A nanobody against Septum formation initiator: which replacements help?

Target, Septum formation initiator from Streptomyces (possibly one domain of it): MAGIQIGLIAYTAQQAGTAARSGARAASLQESAQDGCVNAISDWLSVGCSAAEGAEEVTVTATVDIPSIVPGWDFGTAQKTATMPLDH
Starting nanobody, the first "best design so far": EVQLLESGGGLVQAGDSLRLSCAASGRTSSIVVMGWFRQAPGKEREFVAAIIWAIGKTYYADSVKGRFTISRDNAKNTVYLQMNSLKPEDTAIYYCAAISGDGYVRLDRPEDYNYWGQGTQVTVSS

Modelled complex:
Amino acid sequence: MAGIQIGLIAYTAQQAGTAARSGARAASLQESAQDGCVNAISDWLSVGCSAAEGAEEVTVTATVDIPSIVPGWDFGTAQKTATMPLDH
Amino acid sequence: EVQLLESGGGLVQAGDSLRLSCAASGRTSSIVVMGWFRQAPGKEREFVAAIIWAIGKTYYADSVKGRFTISRDNAKNTVYLQMNSLKPEDTAIYYCAAISGDGYVRLDRPEDYNYWGQGTQVTVSS
């Protein structure tokens, strides 16, 4: 059980990174960052995305709930960021 | 909800330095961005600086680049604005602001920030 749960934490972090990169790419192209985040990862994972636009770049933060197979335990969320330039 | 409390304002002379602090409390785990705005009498609220909480990336208005530095203390959920080489035109009420939750925000737009502090007065005399 512990090994599987550790694997889920690592997998969720990987998925959060993928979501952040896909969301940042979408935002940099003036497309929906949220759609980019959601569409890039497994359907059963819950992801929230926030995009912050500065002068020359956008940074997306993806937050994915970590699934728990341990009854009564909560492992929180995995959070990853990605930054993409805003091209002209 | 997130509450923001500013401190550190005051009266100083041109060329002096001040450091503002803004402590966040409440549901701070969802904070994505913290920043500073200022409002001089008769003017609209103006972007000063922002920091992306997760990675510490900073952004500045052109008028303050090289003089002001925004920084964070993750352990205290606090953001700082170090203001060096102050000028009379820096006189304003300085507001701490935060962006929390999901969505798309522009860092220099005050309408995109969903939490605000009470403001702290900074006065720079010549």

Every structure and every outcome below comes from a structure prediction model; nothing here has been measured in an assay. Residues are numbered sequentially along each chain as shown, not by an antibody scheme.

The site on the target is mostly strand, G48 to E53 plus E57, T59, T61, Q79 and T81, flanked by helix residues A27, A33 and Q34 and loop residues E31, S32 and G54. Many of these side chains are small, and E31, E53 and E57 are acidic. In the starting model, the nanobody's CDR3 lies along the target's C49 to E53, with G103, V105 and L107 making backbone-to-backbone H-bonds. From CDR2, K57 forms a salt bridge with the target's E57, Y59 H-bonds to that same residue, and I52 and I55 pack on T59 and T81. From CDR1, V32 packs on S50.

1. What happens when two CDR3 residues become tryptophan, D102W + Y104W? In the starting design, D102 packs on the target's G48 and C49 and H-bonds to the backbone of C49, while Y104 packs on A51 and E53 and H-bonds to E53.
Result: The double replacement is far less likely to bind, by the model, and the starting design remains the best so far. No reliable placement emerges, so there are no new contacts to read. One plausible reason is size: tryptophan is much bulkier than aspartate.

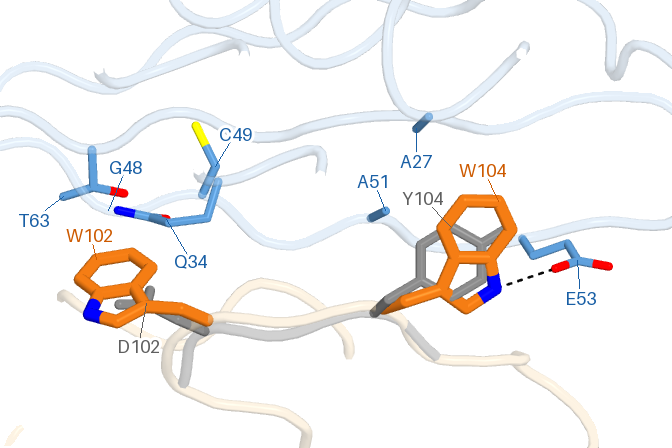
Close-up of Y104W and D102W with target residues A27, Q34, G48, C49, A51, E53 and T63; old side chains are gray, new ones orange and the target's residues blue. Here and below, any dashes link polar atoms that lie close in one sampled model; only those that persist from model to model count as bonds in the text.

2. Can the nanobody do with fewer polar groups, as in K57N + Y59F + Y104M? K57 has its salt bridge with the target's E57, Y59 packs on G54 and E57 and H-bonds to E57, and Y104 packs on A51 and E53 with an H-bond to E53.
Result: By the model, this version is far less likely to bind, and the best design so far is unchanged. The interface is not predicted with confidence. All three replacements remove a charge or hydroxyl that met an acidic target residue, which may be the cause, though the round cannot say which one matters most.

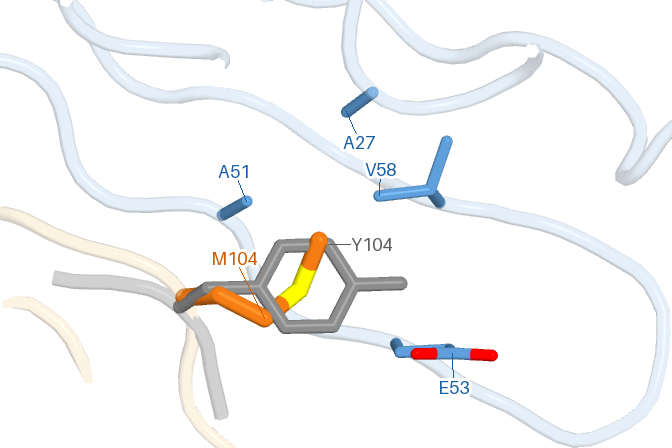
Close-up of Y104M with target residues A27, A51, E53 and V58.

3. Does position 102 need its negative charge? D102N swaps the acid for a neutral amide of nearly the same size, where D102 packs on the target's G48 and C49 and H-bonds to the backbone of C49.
Result: The variant is about as likely to bind, by the model, so the best design so far stays as it is. N102 keeps every one of those contacts. The charge itself probably matters little here.

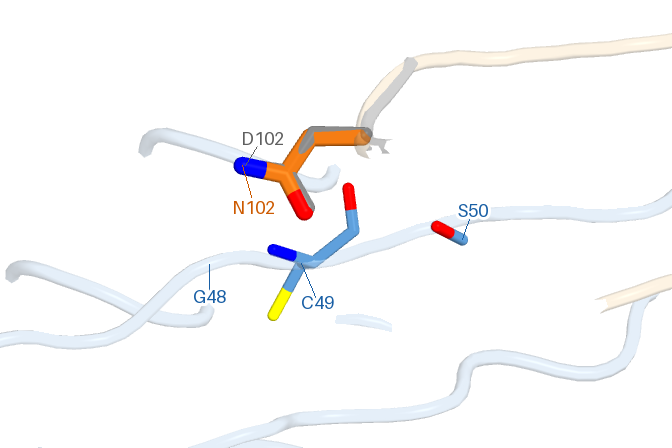
Close-up of D102N with target residues G48, C49 and S50.

4. How does the design take I55L + R106F? I55, in CDR2, packs on the target's T81; R106, in CDR3, packs on E53.
Result: This pair is far less likely to bind, by the model, and is not carried forward. The new side chains have no dependable position. Phenylalanine lacks the positive charge that arginine holds near acidic E53, a possible reason, but the effect of I55L cannot be separated from it.

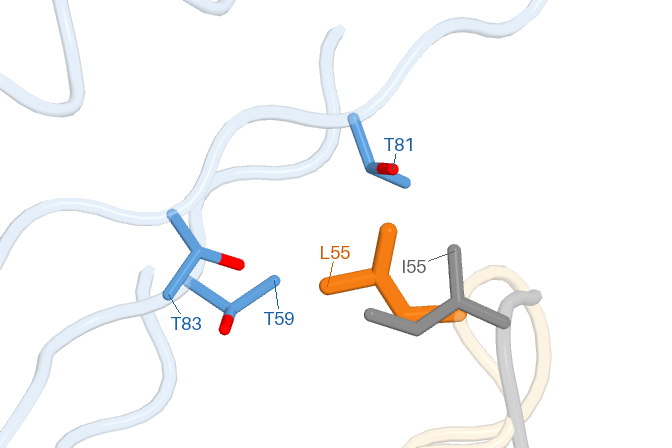
Close-up of I55L, laid onto the earlier design's pose, with target residues T59, T81 and T83.

5. What if CDR2 gains arginines while position 102 loses its side chain, in K57R + Y59R + D102G? K57 forms the salt bridge with the target's E57, Y59 packs on G54 and E57 and H-bonds to E57, and D102 packs on G48 and C49 and H-bonds to the backbone of C49.
Result: The model rates the triple replacement far less likely to bind, and the best design so far stands. It gives no trustworthy interface. Glycine has no side chain with which to replace D102's H-bond, which may contribute; the arginines' share is unknown.

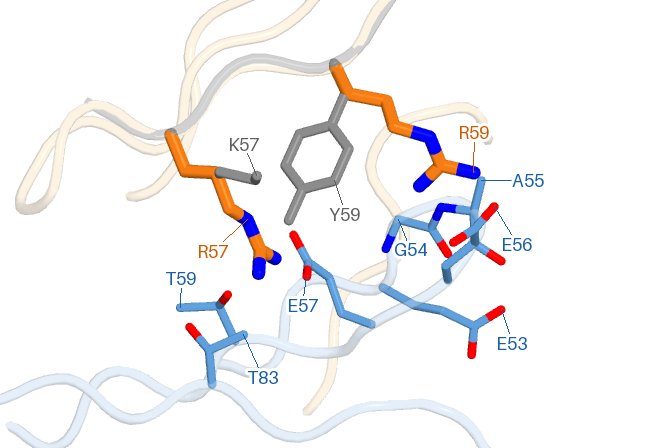
Close-up of Y59R and K57R, laid onto the earlier design's pose, with target residues E53, G54, A55, E56, E57, T59 and T83.

6. Is there room for a larger greasy residue in CDR1? V32L lengthens the side chain that packs on the target's S50.
Result: V32L is less likely to bind, by the model, and the design keeps V32. L32 still packs on S50, so the contacts do not explain the drop. Leucine's extra bulk may simply be unwelcome.

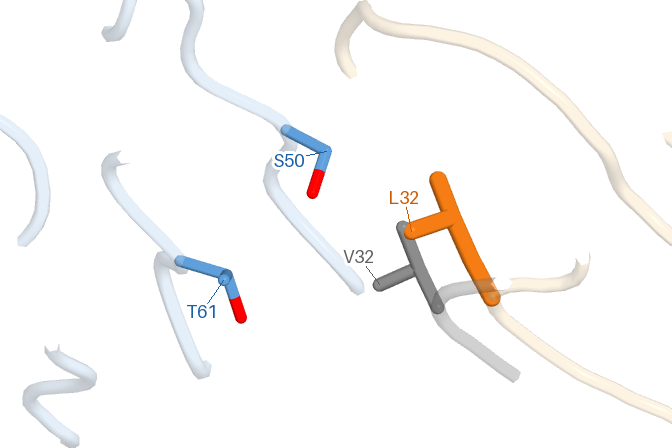
Close-up of V32L with target residues S50 and T61.

7. What does an aromatic residue do in the middle of CDR3? V105Y changes a residue whose backbone H-bonds with the backbones of the target's A51 and E53, and whose side chain packs on A52.
Result: The replacement is more likely to bind, by the model, and V105Y joins the best design so far. Y105 keeps both backbone H-bonds but no longer packs on A52. The listed contacts therefore do not account for the gain.

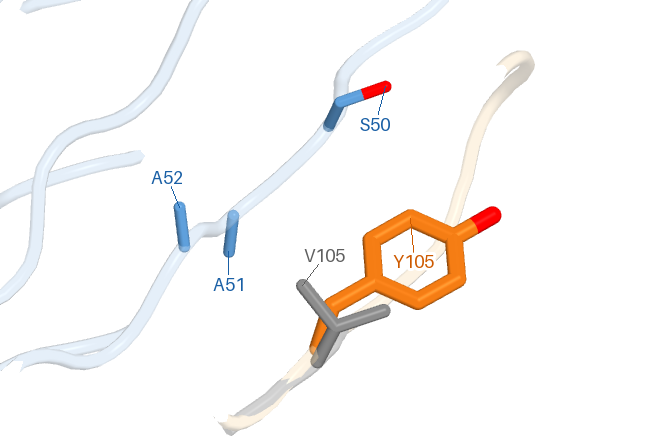
Close-up of V105Y with target residues S50, A51 and A52.

8. With Y105 in place, how does CDR3 respond to G101N + Y104A + L107Y? The backbone of G101 H-bonds to the target's S50. Y104 packs on A51 and E53 and H-bonds to E53, and L107 packs on A52 and E53 while its backbone bonds with that of E53.
Result: This variant is far less likely to bind, by the model, and the best design so far is kept. Its interface cannot be modelled confidently. Alanine has no polar group to replace the tyrosine's H-bond, one likely factor among three untested separately.

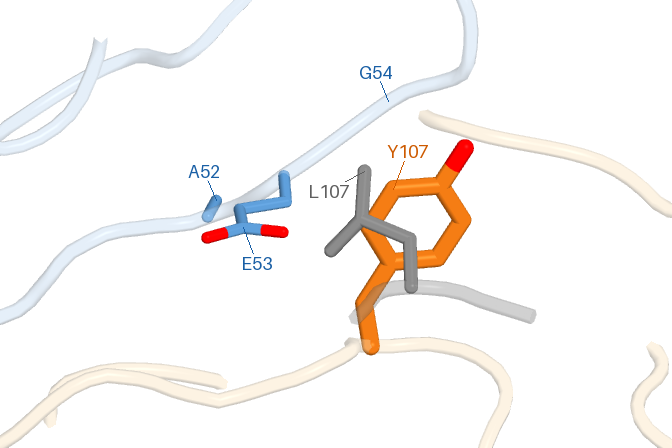
Close-up of L107Y with target residues A52, E53 and G54.

9. What of D102S + Y105E + L107F? D102 packs on the target's G48 and C49 and H-bonds to the backbone of C49; Y105 makes its backbone H-bonds with A51 and E53; L107 packs on A52 and E53 and shares a backbone H-bond with E53.
Result: Far less likely to bind, by the model, and set aside. Again no firm placement is predicted. Y105E adds a negative charge to a loop lying near the target's acidic E53, which could cause repulsion, though the other two replacements may be just as responsible.

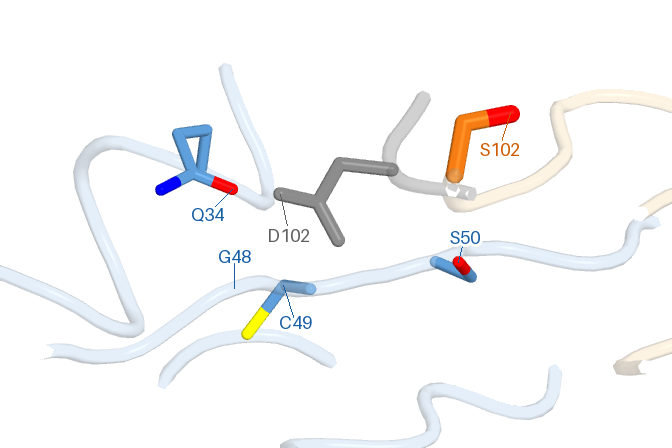
Close-up of D102S, laid onto the earlier design's pose, with target residues Q34, G48, C49 and S50.

10. Can asparagine serve in both CDR1 and CDR3, as V33N + Y104N? V33 makes only slight contact with the target's A52, while Y104 packs on A51 and E53 and H-bonds to E53.
Result: The pair is far more likely to bind, by the model, and becomes the best design so far. N104 now H-bonds to the backbones of E31 and A33 and packs on A51. N33 has no steady contact with the target, and Y59 loses its packing on E57. The amide of N104 probably drives the gain by reaching new polar partners, but the two replacements are not tested apart.

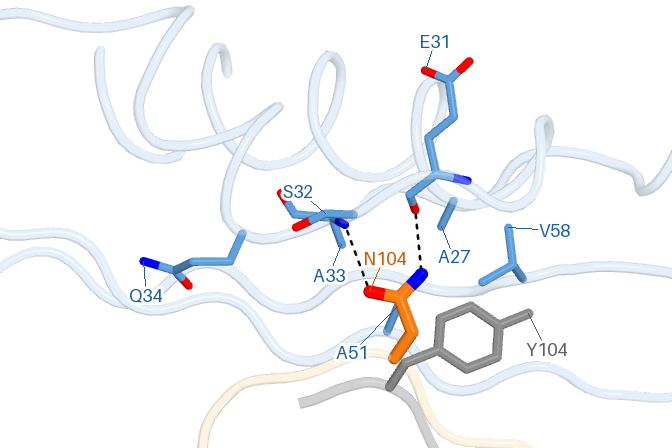
Close-up of Y104N with target residues A27, E31, S32, A33, Q34 and A51, and V58.

11. Does the improved design tolerate Y105V + R106L? Y105 contributes backbone H-bonds with the target's A51 and E53, and R106 packs on E53.
Result: It is far less likely to bind, by the model, and both original residues stay. V105 retains the backbone H-bonds and packs on A52, L106 still packs on E53, and I52 loses its packing on A52. Losing arginine's positive charge beside E53 may hurt, but the return to valine is an equally open explanation.

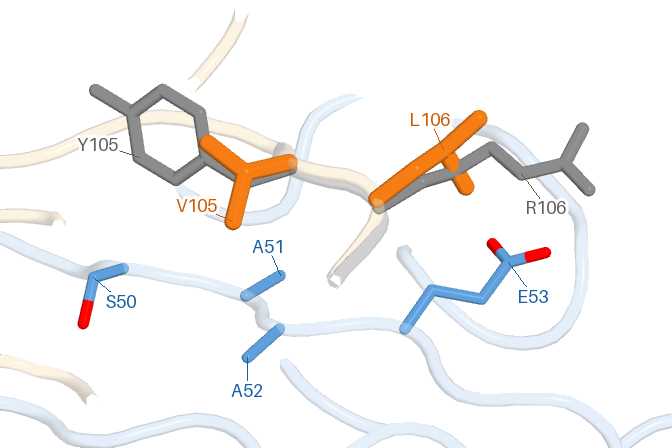
Close-up of Y105V and R106L with target residues S50, A51, A52 and E53.

12. What follows from V32T + N33V + D102N, which also restores the original residue at 33? V32 packs on the target's S50, N33 has no steady contact, and D102 packs on G48 and C49 and H-bonds to the backbone of C49.
Result: The trio is more likely to bind, by the model, and is now the best design so far. T32 packs on S50 and also H-bonds to it, V33 touches A52 lightly, and N102 repeats the contacts of D102. Threonine's hydroxyl is a reasonable source of the gain, though V33 may share in it.

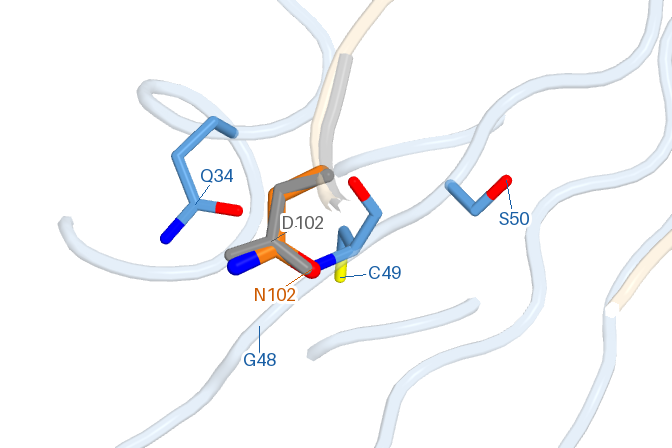
Close-up of D102N with target residues Q34, G48, C49 and S50.

13. What do Y59F + N104D change? Y59 packs on the target's G54 and E57 and H-bonds to E57; N104 H-bonds to the backbones of E31 and A33.
Result: By the model, the pair is far less likely to bind, so Y59 and N104 remain. F59 still packs on G54 and E57 but has lost the H-bond. D104 keeps the H-bond to A33, loses the one to E31 and packs on A51. Aspartate's negative charge near acidic E31 may be unfavorable, but the lost hydroxyl at 59 could matter too.

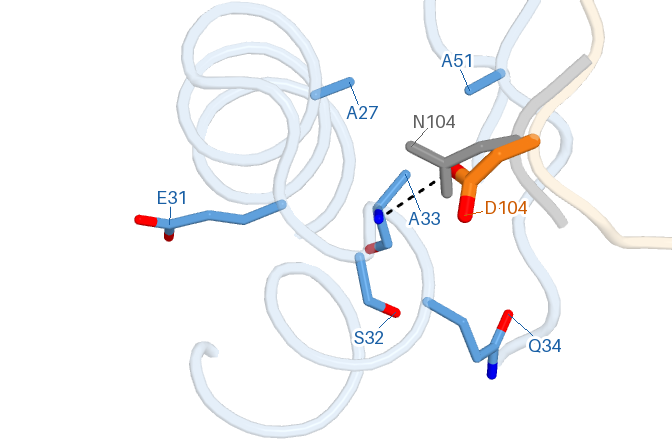
Close-up of N104D with target residues A27, E31, S32, A33, Q34 and A51.

14. Must position 103 be glycine? G103I puts a branched side chain on a residue whose backbone H-bonds with the backbones of the target's C49 and A51.
Result: G103I is far less likely to bind, by the model, and glycine stays. The model finds no pose it trusts. Since this is the only replacement, the loss belongs to it, and isoleucine's bulk is the likely reason.

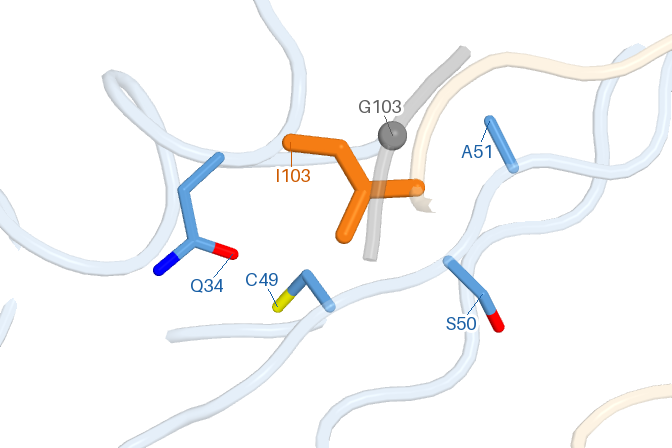
Close-up of G103I with target residues Q34, C49, S50 and A51.

15. Could another small polar residue stand in at 104? N104T replaces the amide that H-bonds to the backbones of the target's E31 and A33 with a hydroxyl and a methyl group.
Result: Threonine is far less likely to bind, by the model, and N104 is retained. T104 packs on A51 and E53, but both H-bonds are gone. Their loss is the probable cause, as nothing else is replaced.

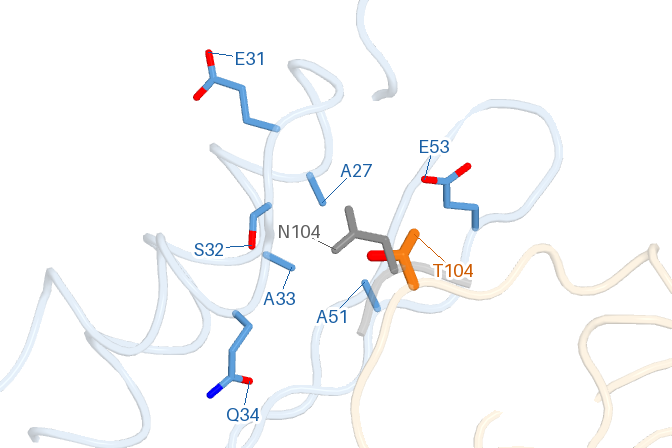
Close-up of N104T with target residues A27, E31, S32, A33, Q34, A51 and E53.

16. How does the design respond to Y59F + G101H + N102R? Y59 packs on the target's G54 and E57 and H-bonds to E57, G101 lightly touches S50, and N102 packs on G48 and C49 and H-bonds to the backbone of C49.
Result: The combination is far less likely to bind, by the model, and is not adopted. F59 packs only on G54, H101 touches S50 no more than glycine does, and R102 packs only on G48. N104 gains packing on A51. The lost H-bonds at 59 and 102 offer a likely reason, without showing which counts more.

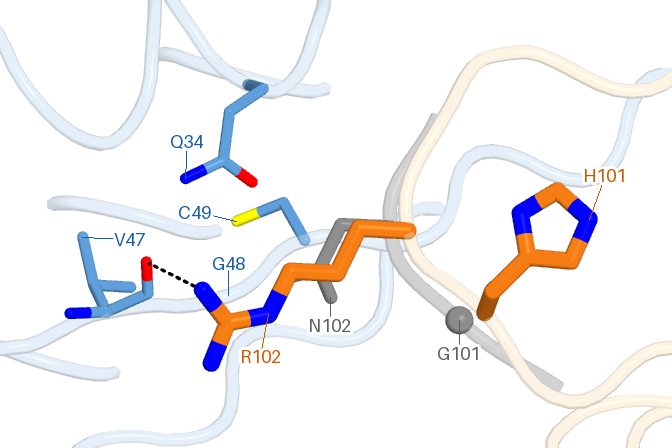
Close-up of N102R and G101H with target residues Q34, V47, G48 and C49.

The overall best is the design from round 12, which carries V32T, D102N, Y104N and V105Y relative to the start and is far more likely to bind than it, by the model: EVQLLESGGGLVQAGDSLRLSCAASGRTSSITVMGWFRQAPGKEREFVAAIIWAIGKTYYADSVKGRFTISRDNAKNTVYLQMNSLKPEDTAIYYCAAISGNGNYRLDRPEDYNYWGQGTQVTVSS

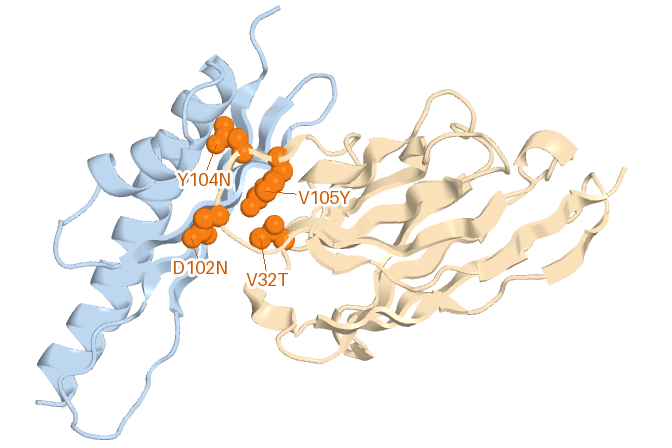
The whole final complex, with the target pale blue, the binder pale orange and the side chains that differ from the start as orange spheres.

What does this target want from a binder? The predictions favor a CDR3 that runs along the target's C49 to E53 and bonds backbone to backbone through 103, 105 and 107. Position 103 should stay glycine, since isoleucine alone undoes the prediction. Position 104 favors asparagine, whose side chain reaches the backbones of E31 and A33; threonine alone fails, and aspartate fails alongside Y59F. Position 102 accepts aspartate or asparagine about equally, while tryptophan, glycine, serine and arginine appear only in combinations that fail. Tyrosine at 105 beats valine in the starting design, for reasons the contacts leave open.

Around that core, a small side chain suits position 32: leucine is disfavored, and threonine, which can H-bond to S50, arrives with a gain it may share with V33. The predictions also favor keeping K57 and Y59 to meet the target's E57, and R106 beside E53. L107 and I55 are best left alone as well. The evidence for these five is weaker, because their replacements fail only in company. The things to avoid are bulk at 103, loss of the asparagine amide at 104, and, more tentatively, giving up the polar or positive groups that face the target's acids.